User: What is the target, and where does the binder sit on it?

Expert: It is a bacterial thioredoxin, a small redox protein. The site combines loops with neighbouring stretches of helix.

User: These are the sequences.

Target: MSNDAIELTTDNFEAEVLESDLPVVVDFWAEWCGPCKALSPLVDELAAEYDGQVKVGKVDIDSNTHLANEHRIQAVPTLIFFHKGHVLRRLTGNVSRSQLEEMFEQLVEVAEEDEA

Starting minibinder: SPELERLEAELIELVEFNKEQAIEKKGAMIAARRVYEASLGKDDGEANEVNFRTAEGMFKSFARNYLRLKERLREVRALL

The predicted pose of the binder on its target:
Amino acid sequence: MSNDAIELTTDNFEAEVLESDLPVVVDFWAEWCGPCKALSPLVDELAAEYDGQVKVGKVDIDSNTHLANEHRIQAVPTLIFFHKGHVLRRLTGNVSRSQLEEMFEQLVEVAEEDEA
Amino acid sequence: SPELERLEAELIELVEFNKEQAIEKKGAMIAARRVYEASLGKDDGEANEVNFRTAEGMFKSFARNYLRLKERLREVRALL
């Protein structure tokens, strides 16, 4: 577990994601998902890099079935980007490092503009 | 009970969603298995195995959820 990525569950999702003051990136994953395991170190690195600017959390879809159904997760990995409780974007499947970095930067920019 | 009727409606929707996904993912799993089996002993065999096991996991997840939700729906209907 990354020091900066939060374990998200049905019990804490509302407080940690929907009610967050920071924009949030949520990584939906599963133990049997090879691509999820390959993506995880990059997500952890970005969680550390954007600490204080973007909150990063992870949801195990097998342990949090209701939460995965609520968000209509159809494949893993799926990354969902939240700001002020609203979904801004979803990325599914093979996601490159540069694509993720760009999305994190855009999320920070959107959050800063909204606060101005 | 209005609460039980609301729960029934939600469960009907979730049963249908997981059923549709399980059917789709079964097809994807079968296709990925064929690709993996055709590549045994070749350079892309390990990558194809990962793809097959991921597709298999998605199918099993939706299939399990579908069966669990169907049972839950039957239980709720028995209370109505």
């Amino acid at each position: 577990m990354s020091n900066d990525a939060i374990e998200l569950t049905t019990d804490n999702f509302e407080a940690e994601v929907l009610e967050s003051d920071l924009p949030v990136v949520v990584d939906f994953w599963a133990e049997w998902c090879g691509p999820c395991k390959a993506l995880s170190p990059l997500v952890d690195e970005l969680a550390a890099e954007y600490d204080g600017q973007v909150k990063v959390g992870k949801v195990d879809i097998d342990s949090n079935t209701h939460l995965a159904n609520e968000h209509r997760i159809q494949a893993v990995p799926t990354l969902i980007f939240f700001h002020k409780g609203h979904v801004l974007r979803r990325l599914t499947g093979n996601v490159s490092r540069s694509q993720l970095e760009e999305m994190f930067e855009q999320l920070v920019e959107v959050a800063e503009e909204d606060e101005a | 009970s209005p609460e039980l009727e609301r729960l029934e409606a939600e469960l009907i929707e979730l049963v249908e969603f997981n059923k549709e996904q399980a059917i789709e993912k079964k097809g994807a799993m079968i296709a990925a298995r064929r690709v993996y089996e055709a590549s045994l002993g070749k350079d892309d065999g390990e990558a194809n195995e990962v793809n097959f096991r991921t597709a298999e996991g998605m199918f099993k997840s939706f299939a399990r959820n579908y069966l669990r939700l169907k049972e839950r729906l039957r239980e709720v209907r028995a209370l109505l």

Which residues meet?

Expert: The binder's first helix lies along the target's Asn69, Arg72 and Gln74. Its second covers the target's Trp32 to Pro35, Asp62, Thr65, Gln74 and Ala75, with Ile61 close by. Every structure and outcome here is a computational prediction, and none comes from an assay. Each variant is compared with the working design, the best one so far.

User: The binder's Asn18 hydrogen-bonds to the target's Asn69. With N18Y, how would the binder fare?

Expert: Likely far worse than the starting design. The variant has no reliable predicted placement on the target. A tyrosine ring is probably too bulky for a spot where two small amides pair up.

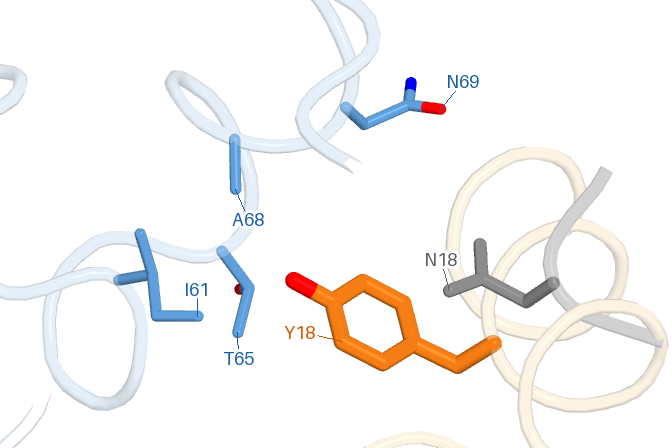
N18Y near the target's Ile61, Thr65, Ala68 and Asn69, with the old side chain gray, the new one orange and target residues blue. Dashes in these pictures mark polar contacts in a single prediction; the text counts only contacts that most of the models share.

User: The binder's Glu10 only grazes the target's His66. Tell me whether E10T affects binding.

Expert: It seems to: predicted binding weakens. Thr10 makes no lasting contact with the target. So faint an original contact hardly explains the drop, though threonine's branched side chain may suit the helix less well than glutamate.

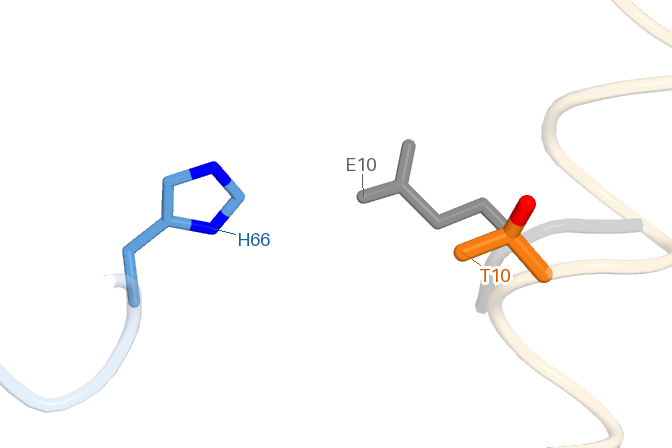
E10T beside the target's His66.

User: The binder's Phe17 rests against the target's Arg72 and Gln74. Say whether F17K raises binding.

Expert: It doesn't; it is predicted to lower it sharply, and how the variant would dock is uncertain. Lysine gives up a flat surface for those long side chains to lie on, and presumably brings an unwelcome positive charge near Arg72.

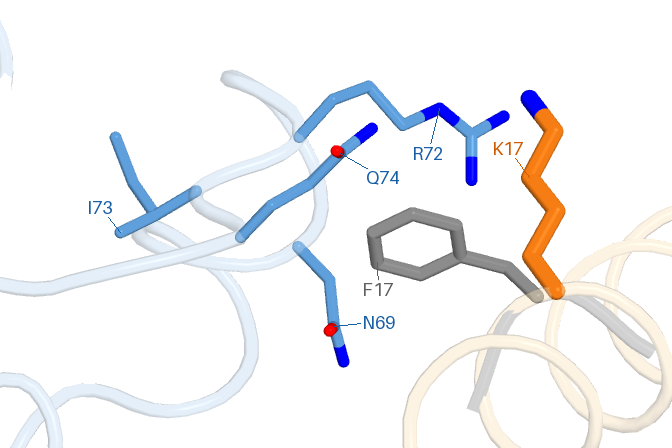
F17K laid onto the earlier design's pose, with the target's Asn69, Arg72, Ile73 and Gln74.

User: The binder's Arg53 just brushes the target's Trp32. Is R53L expected to enhance or reduce affinity?

Expert: Expected to do neither. Leu53 brushes Trp32 just as lightly, which suggests a peripheral position. The hydrogen bond from the binder's Ser61 to the target's Asp62 disappears at no evident cost. The starting design remains the working design.

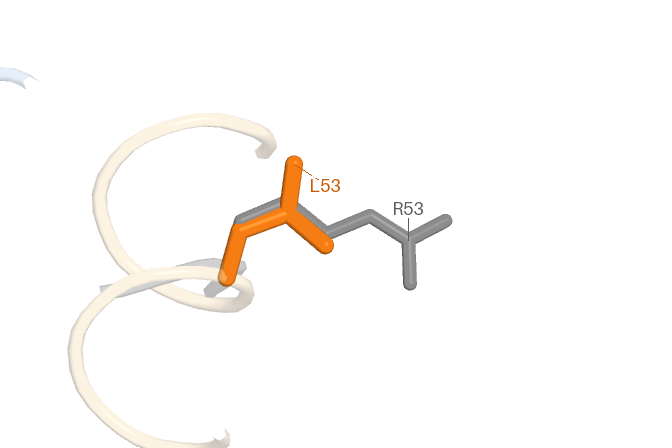
R53L, with no target residue near enough to be drawn.

User: The binder's Gln21 lies against the target's Gln74. Characterise the outcome of Q21L.

Expert: Greatly improved binding, as predicted. Leu21 lies against the same Gln74, and the binder's Ser61 gains contact with the target's Trp32. Leucine favors helices and can cover the carbon portion of Gln74 without burying a polar group of its own, which may explain the gain. Q21L enters the working design.

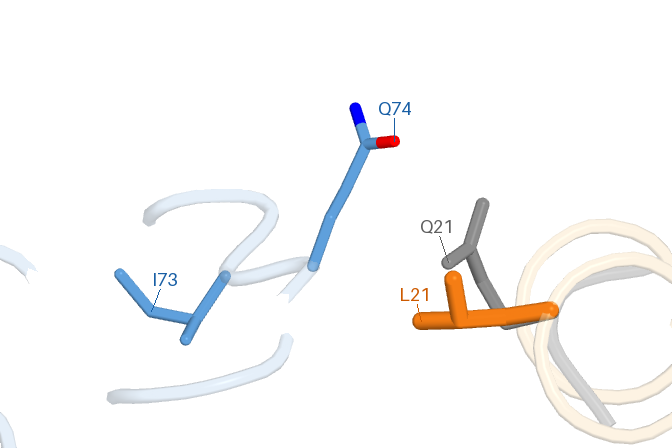
Q21L beside the target's Ile73 and Gln74.

User: Is F17Q, replacing the binder's ring against the target's Arg72 and Gln74, harmful or helpful to the complex?

Expert: Very harmful, by prediction. Gln17 only skims Arg72, and the binder's Leu14 loses contact with the target's Asn69. Since neutral glutamine fares badly too, charge alone is unlikely to explain the lysine result. The missing ring is the shared feature.

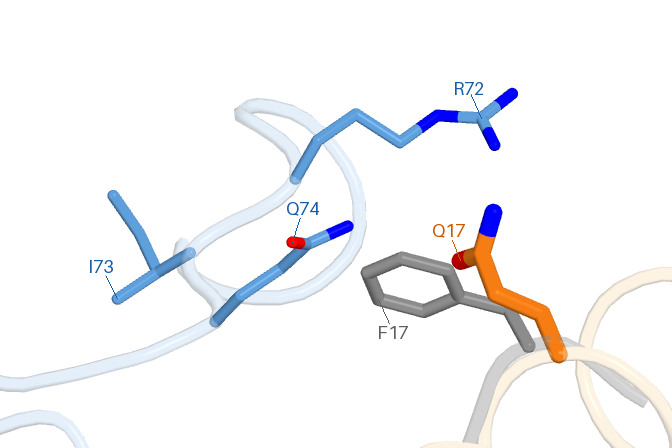
F17Q with the target's Arg72, Ile73 and Gln74.

User: The binder's Thr54 nestles against the target's Cys33 and Pro35 and hydrogen-bonds to the backbone of Gly34. How would a binder carrying T54M compare?

Expert: Likely far worse than the working design, with no dependable model of the complex. Methionine has no hydroxyl to offer that backbone, and its length probably overfills a close-fitting spot.

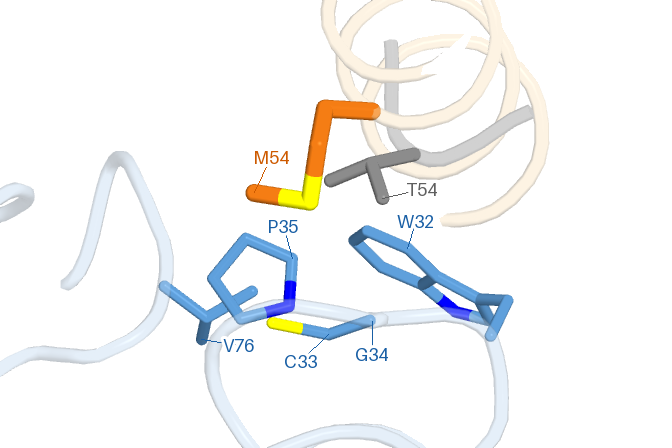
T54M with the target's Trp32, Cys33, Gly34, Pro35 and Val76.

User: The binder's Phe62 leans on the target's Gln74. Does F62E affect binding?

Expert: It seems to: predicted binding weakens greatly, and no convincing arrangement of the pair emerges. Glutamate likely puts a charge where a nonpolar ring sheltered Gln74, and it may also disturb the packing between the binder's helices.

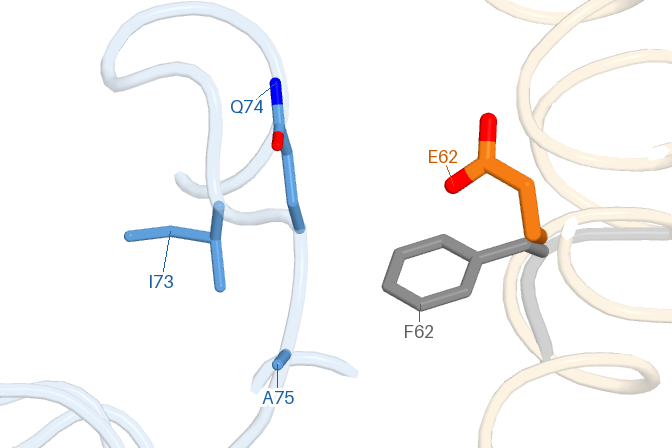
F62E near the target's Ile73, Gln74 and Ala75.

User: The binder's Ser61 touches the target's Trp32 and hydrogen-bonds to its Asp62. Say whether S61F raises binding.

Expert: It does, according to the prediction. Phe61 trades those contacts for packing against the target's Ile61 and Thr65. The ring appears to cover nonpolar surface beyond serine's reach, outweighing the lost hydrogen bond. The working design now carries Q21L and S61F.

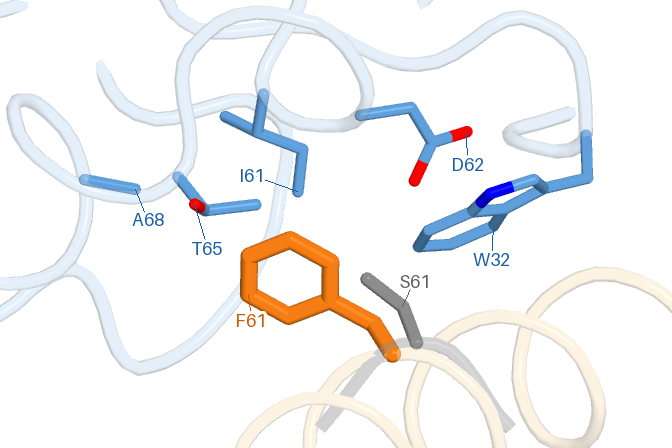
S61F among the target's Trp32, Ile61, Asp62, Thr65 and Ala68.

User: That Phe61 of the binder spans the target's Ile61 and Thr65. Is F61M expected to enhance or reduce affinity?

Expert: Expected to reduce it greatly. Met61 keeps contact with the target's Ile61 but meets Trp32 in place of Thr65. A slim, flexible chain apparently cannot stand in for the broad ring, even though both are hydrophobic.

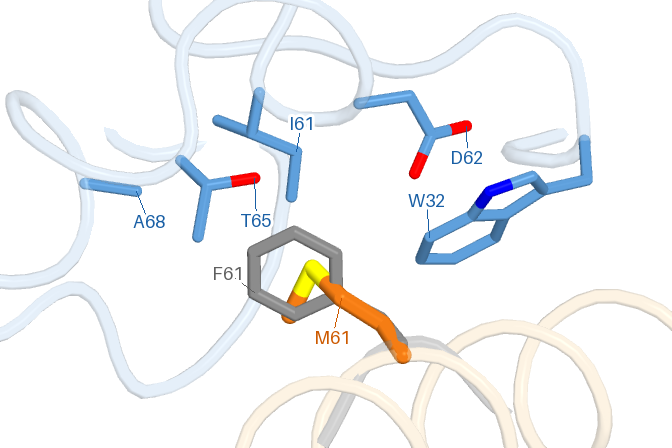
F61M with the target's Trp32, Ile61, Asp62, Thr65 and Ala68.

User: The binder's Arg68 has only a glancing contact with the target's Thr65. What is the outcome of R68Y?

Expert: Essentially unchanged binding is predicted. Tyr68 finds no consistent partner on the target, so this position probably lies outside the useful interface. The mutation is not kept.

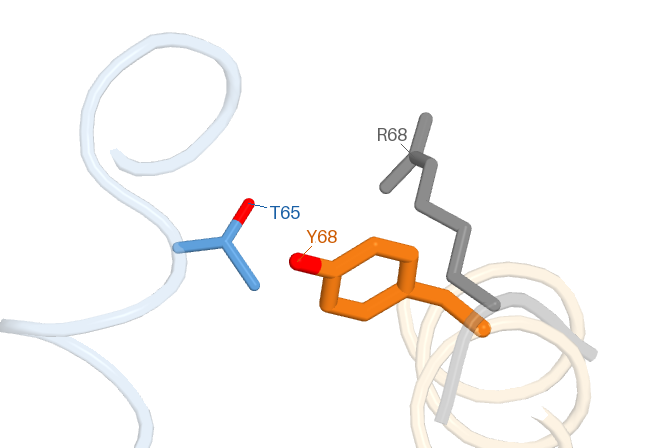
R68Y near the target's Thr65.

User: Is F61I, in place of the binder's ring on the target's Ile61 and Thr65, harmful or helpful?

Expert: Predicted to be very harmful. The isoleucine meets the target's Trp32, Ile61 and Asp62 but misses Thr65. The binder's Leu14 also parts from the target's Asn69, and its Thr54 from Pro35. The short, branched shape may unsettle how both helices sit.

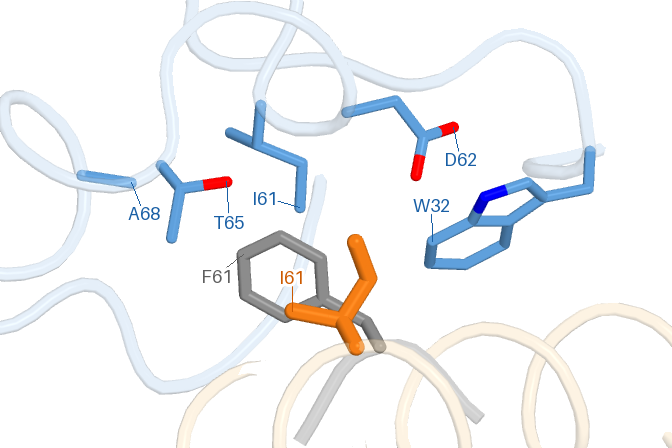
F61I amid the target's Trp32, Ile61, Asp62, Thr65 and Ala68.

User: The binder's Gly57 sits just within reach of the target's Trp32. Were it to carry G57F, how would it fare?

Expert: Likely far worse than the working design. Phe57 reaches the target's Ala30, Ile61 and Asp62, while the binder's Arg53 gains contact with Trp32. But the binder's Met58 shifts from Trp32 to the target's Ile61, and its Thr54 loses Pro35. The ring seems to wedge into a tight space and displace a better fit.

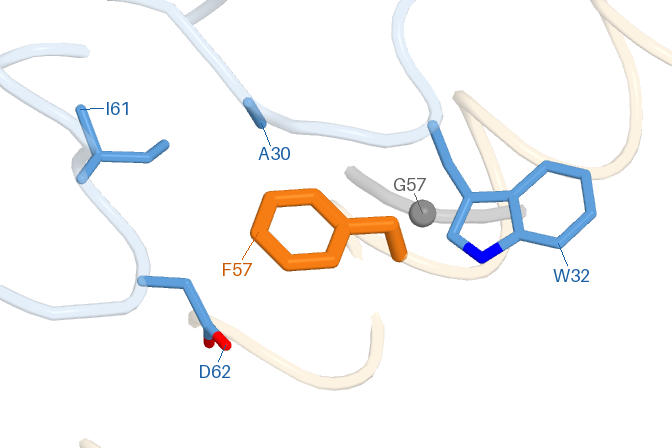
G57F with the target's Ala30, Trp32, Ile61 and Asp62.

User: Tell me whether F61K, swapping out the binder's ring against the target's Ile61 and Thr65, affects binding.

Expert: It seems to: modelled binding is much weaker. Yet Lys61 touches the target's Ile61, hydrogen-bonds to its backbone and to Thr65, and forms a salt bridge with Asp62. The binder's Met58 also gains the target's Val76. Those polar bonds may not repay the cost of stripping water from lysine and losing the ring's packing.

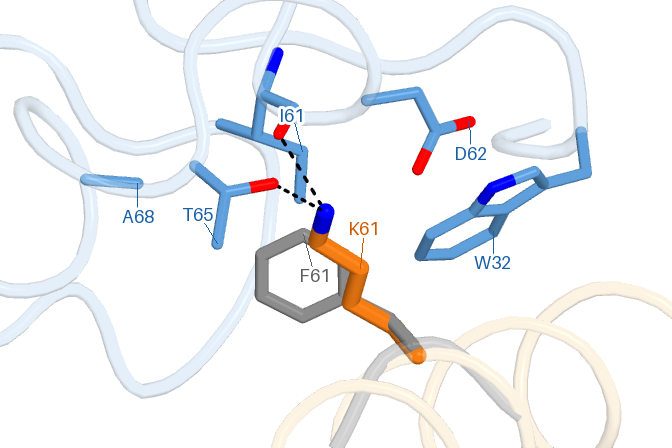
F61K beside the target's Trp32, Ile61, Asp62, Thr65 and Ala68.

User: The binder's Lys25 hydrogen-bonds to the backbone of the target's Gln74. Does K25S raise binding?

Expert: It doesn't; predicted binding is flat. Ser25 has no stable contact with the target, so the hydrogen bond looks dispensable, perhaps because water can readily replace it. The working design keeps lysine.

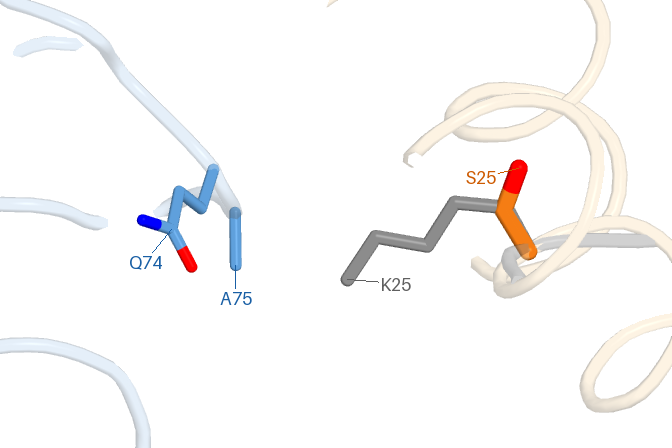
K25S near the target's Gln74 and Ala75.

User: Is K25R, at the same binder lysine bonded to the target's Gln74 backbone, expected to enhance or reduce affinity?

Expert: Expected to do neither. Arg25 preserves the hydrogen bond, as suits another long, positive donor. The binder's Phe61 loses contact with the target's Thr65 without an apparent penalty, so that contact alone may not explain the ring's value. Lysine stays.

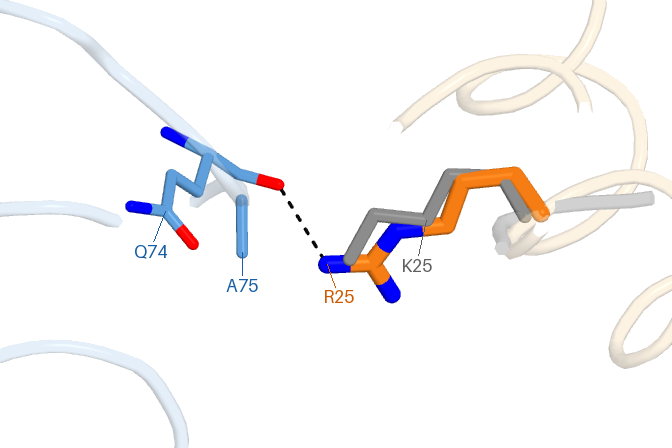
K25R with the target's Gln74 and Ala75.

User: Characterise F61L, which replaces the binder's phenylalanine lying on the target's Ile61 and Thr65.

Expert: Severely impaired binding is predicted. Leu61 contacts the target's Trp32 and Ile61, and the binder's Arg64 gains a salt bridge to the target's Asp62, which does not compensate. Together with methionine, isoleucine and lysine, this points to the ring's size and flat shape as what matters.

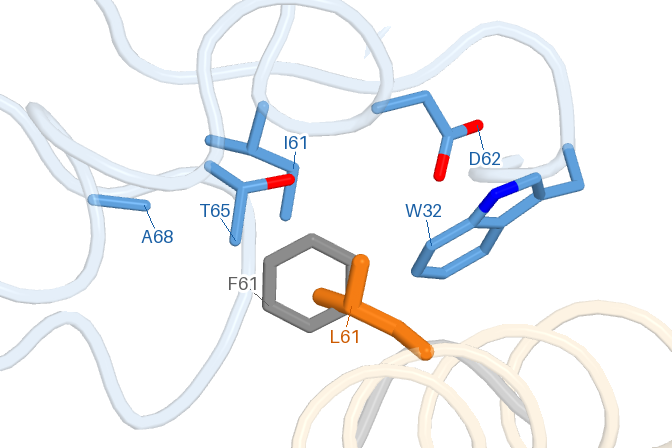
F61L among the target's Trp32, Ile61, Asp62, Thr65 and Ala68.

User: Is K25M, replacing the binder's hydrogen-bond donor to the target's Gln74 backbone, harmful or helpful?

Expert: Harmful, by prediction. Met25 holds no regular contact with the target. Serine loses the same bond without harm, so the contacts don't explain the difference. An exposed position may simply prefer a polar side chain.

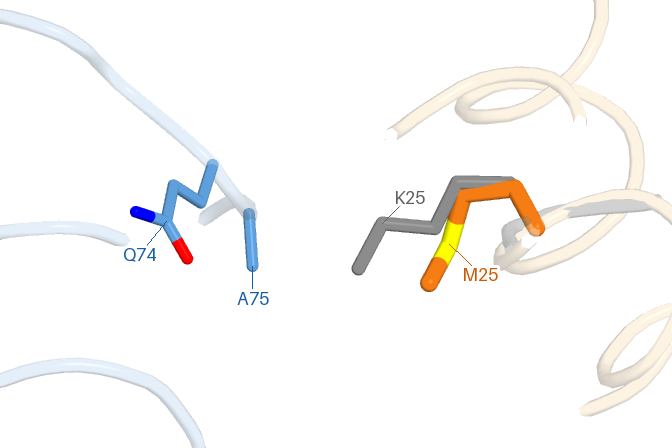
K25M beside the target's Gln74 and Ala75.

User: Which design comes out best overall?

Expert: The one carrying Q21L and S61F. It is predicted to bind far better than the starting design, and its interface is modelled with confidence.

Final sequence: SPELERLEAELIELVEFNKELAIEKKGAMIAARRVYEASLGKDDGEANEVNFRTAEGMFKFFARNYLRLKERLREVRALL

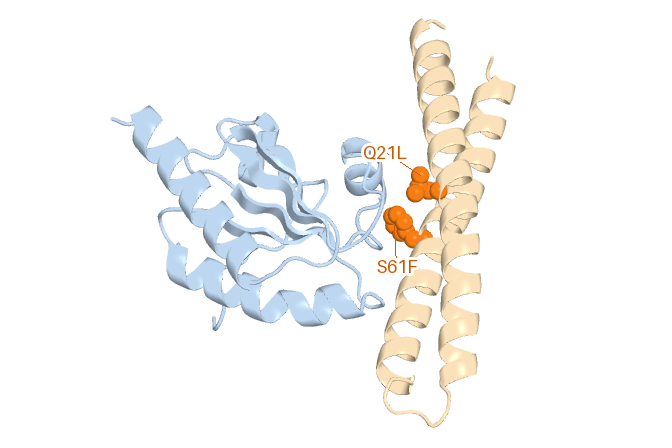
The whole final complex, with the target pale blue, the binder pale orange and the side chains changed by Q21L and S61F as orange spheres.

User: What does this target want from a binder?

Expert: The predictions favor nonpolar cover around the target's Gln74, supplied by the binder's Phe17, Leu21 and Phe62, with Phe17 also lying against Arg72. At binder position 61 they favor an aromatic ring over the target's Ile61 and Thr65. They also favor compact polar residues at close fits: the binder's Asn18 at the target's Asn69, and its Thr54 at the Gly34 backbone.

The binder's Glu13 salt bridge to the target's Arg72 persists, as do the contacts of its Leu14 with Asn69, Met58 with Trp32 and Ala75, and Asn65 with Thr65. No variant tests those positions directly. Binder positions 53 and 68 tolerate the substitutions tried, and 25 accepts lysine, arginine or serine.

The predictions disfavor bulky side chains at binder positions 18, 54 and 57, polar or charged replacements for the rings at 17 and 62, and non-aromatic substitutes for Phe61. More moderately, they disfavor threonine at 10 and methionine at 25. On this surface, added hydrogen bonds and salt bridges are not predicted to make up for losing a well-fitted ring.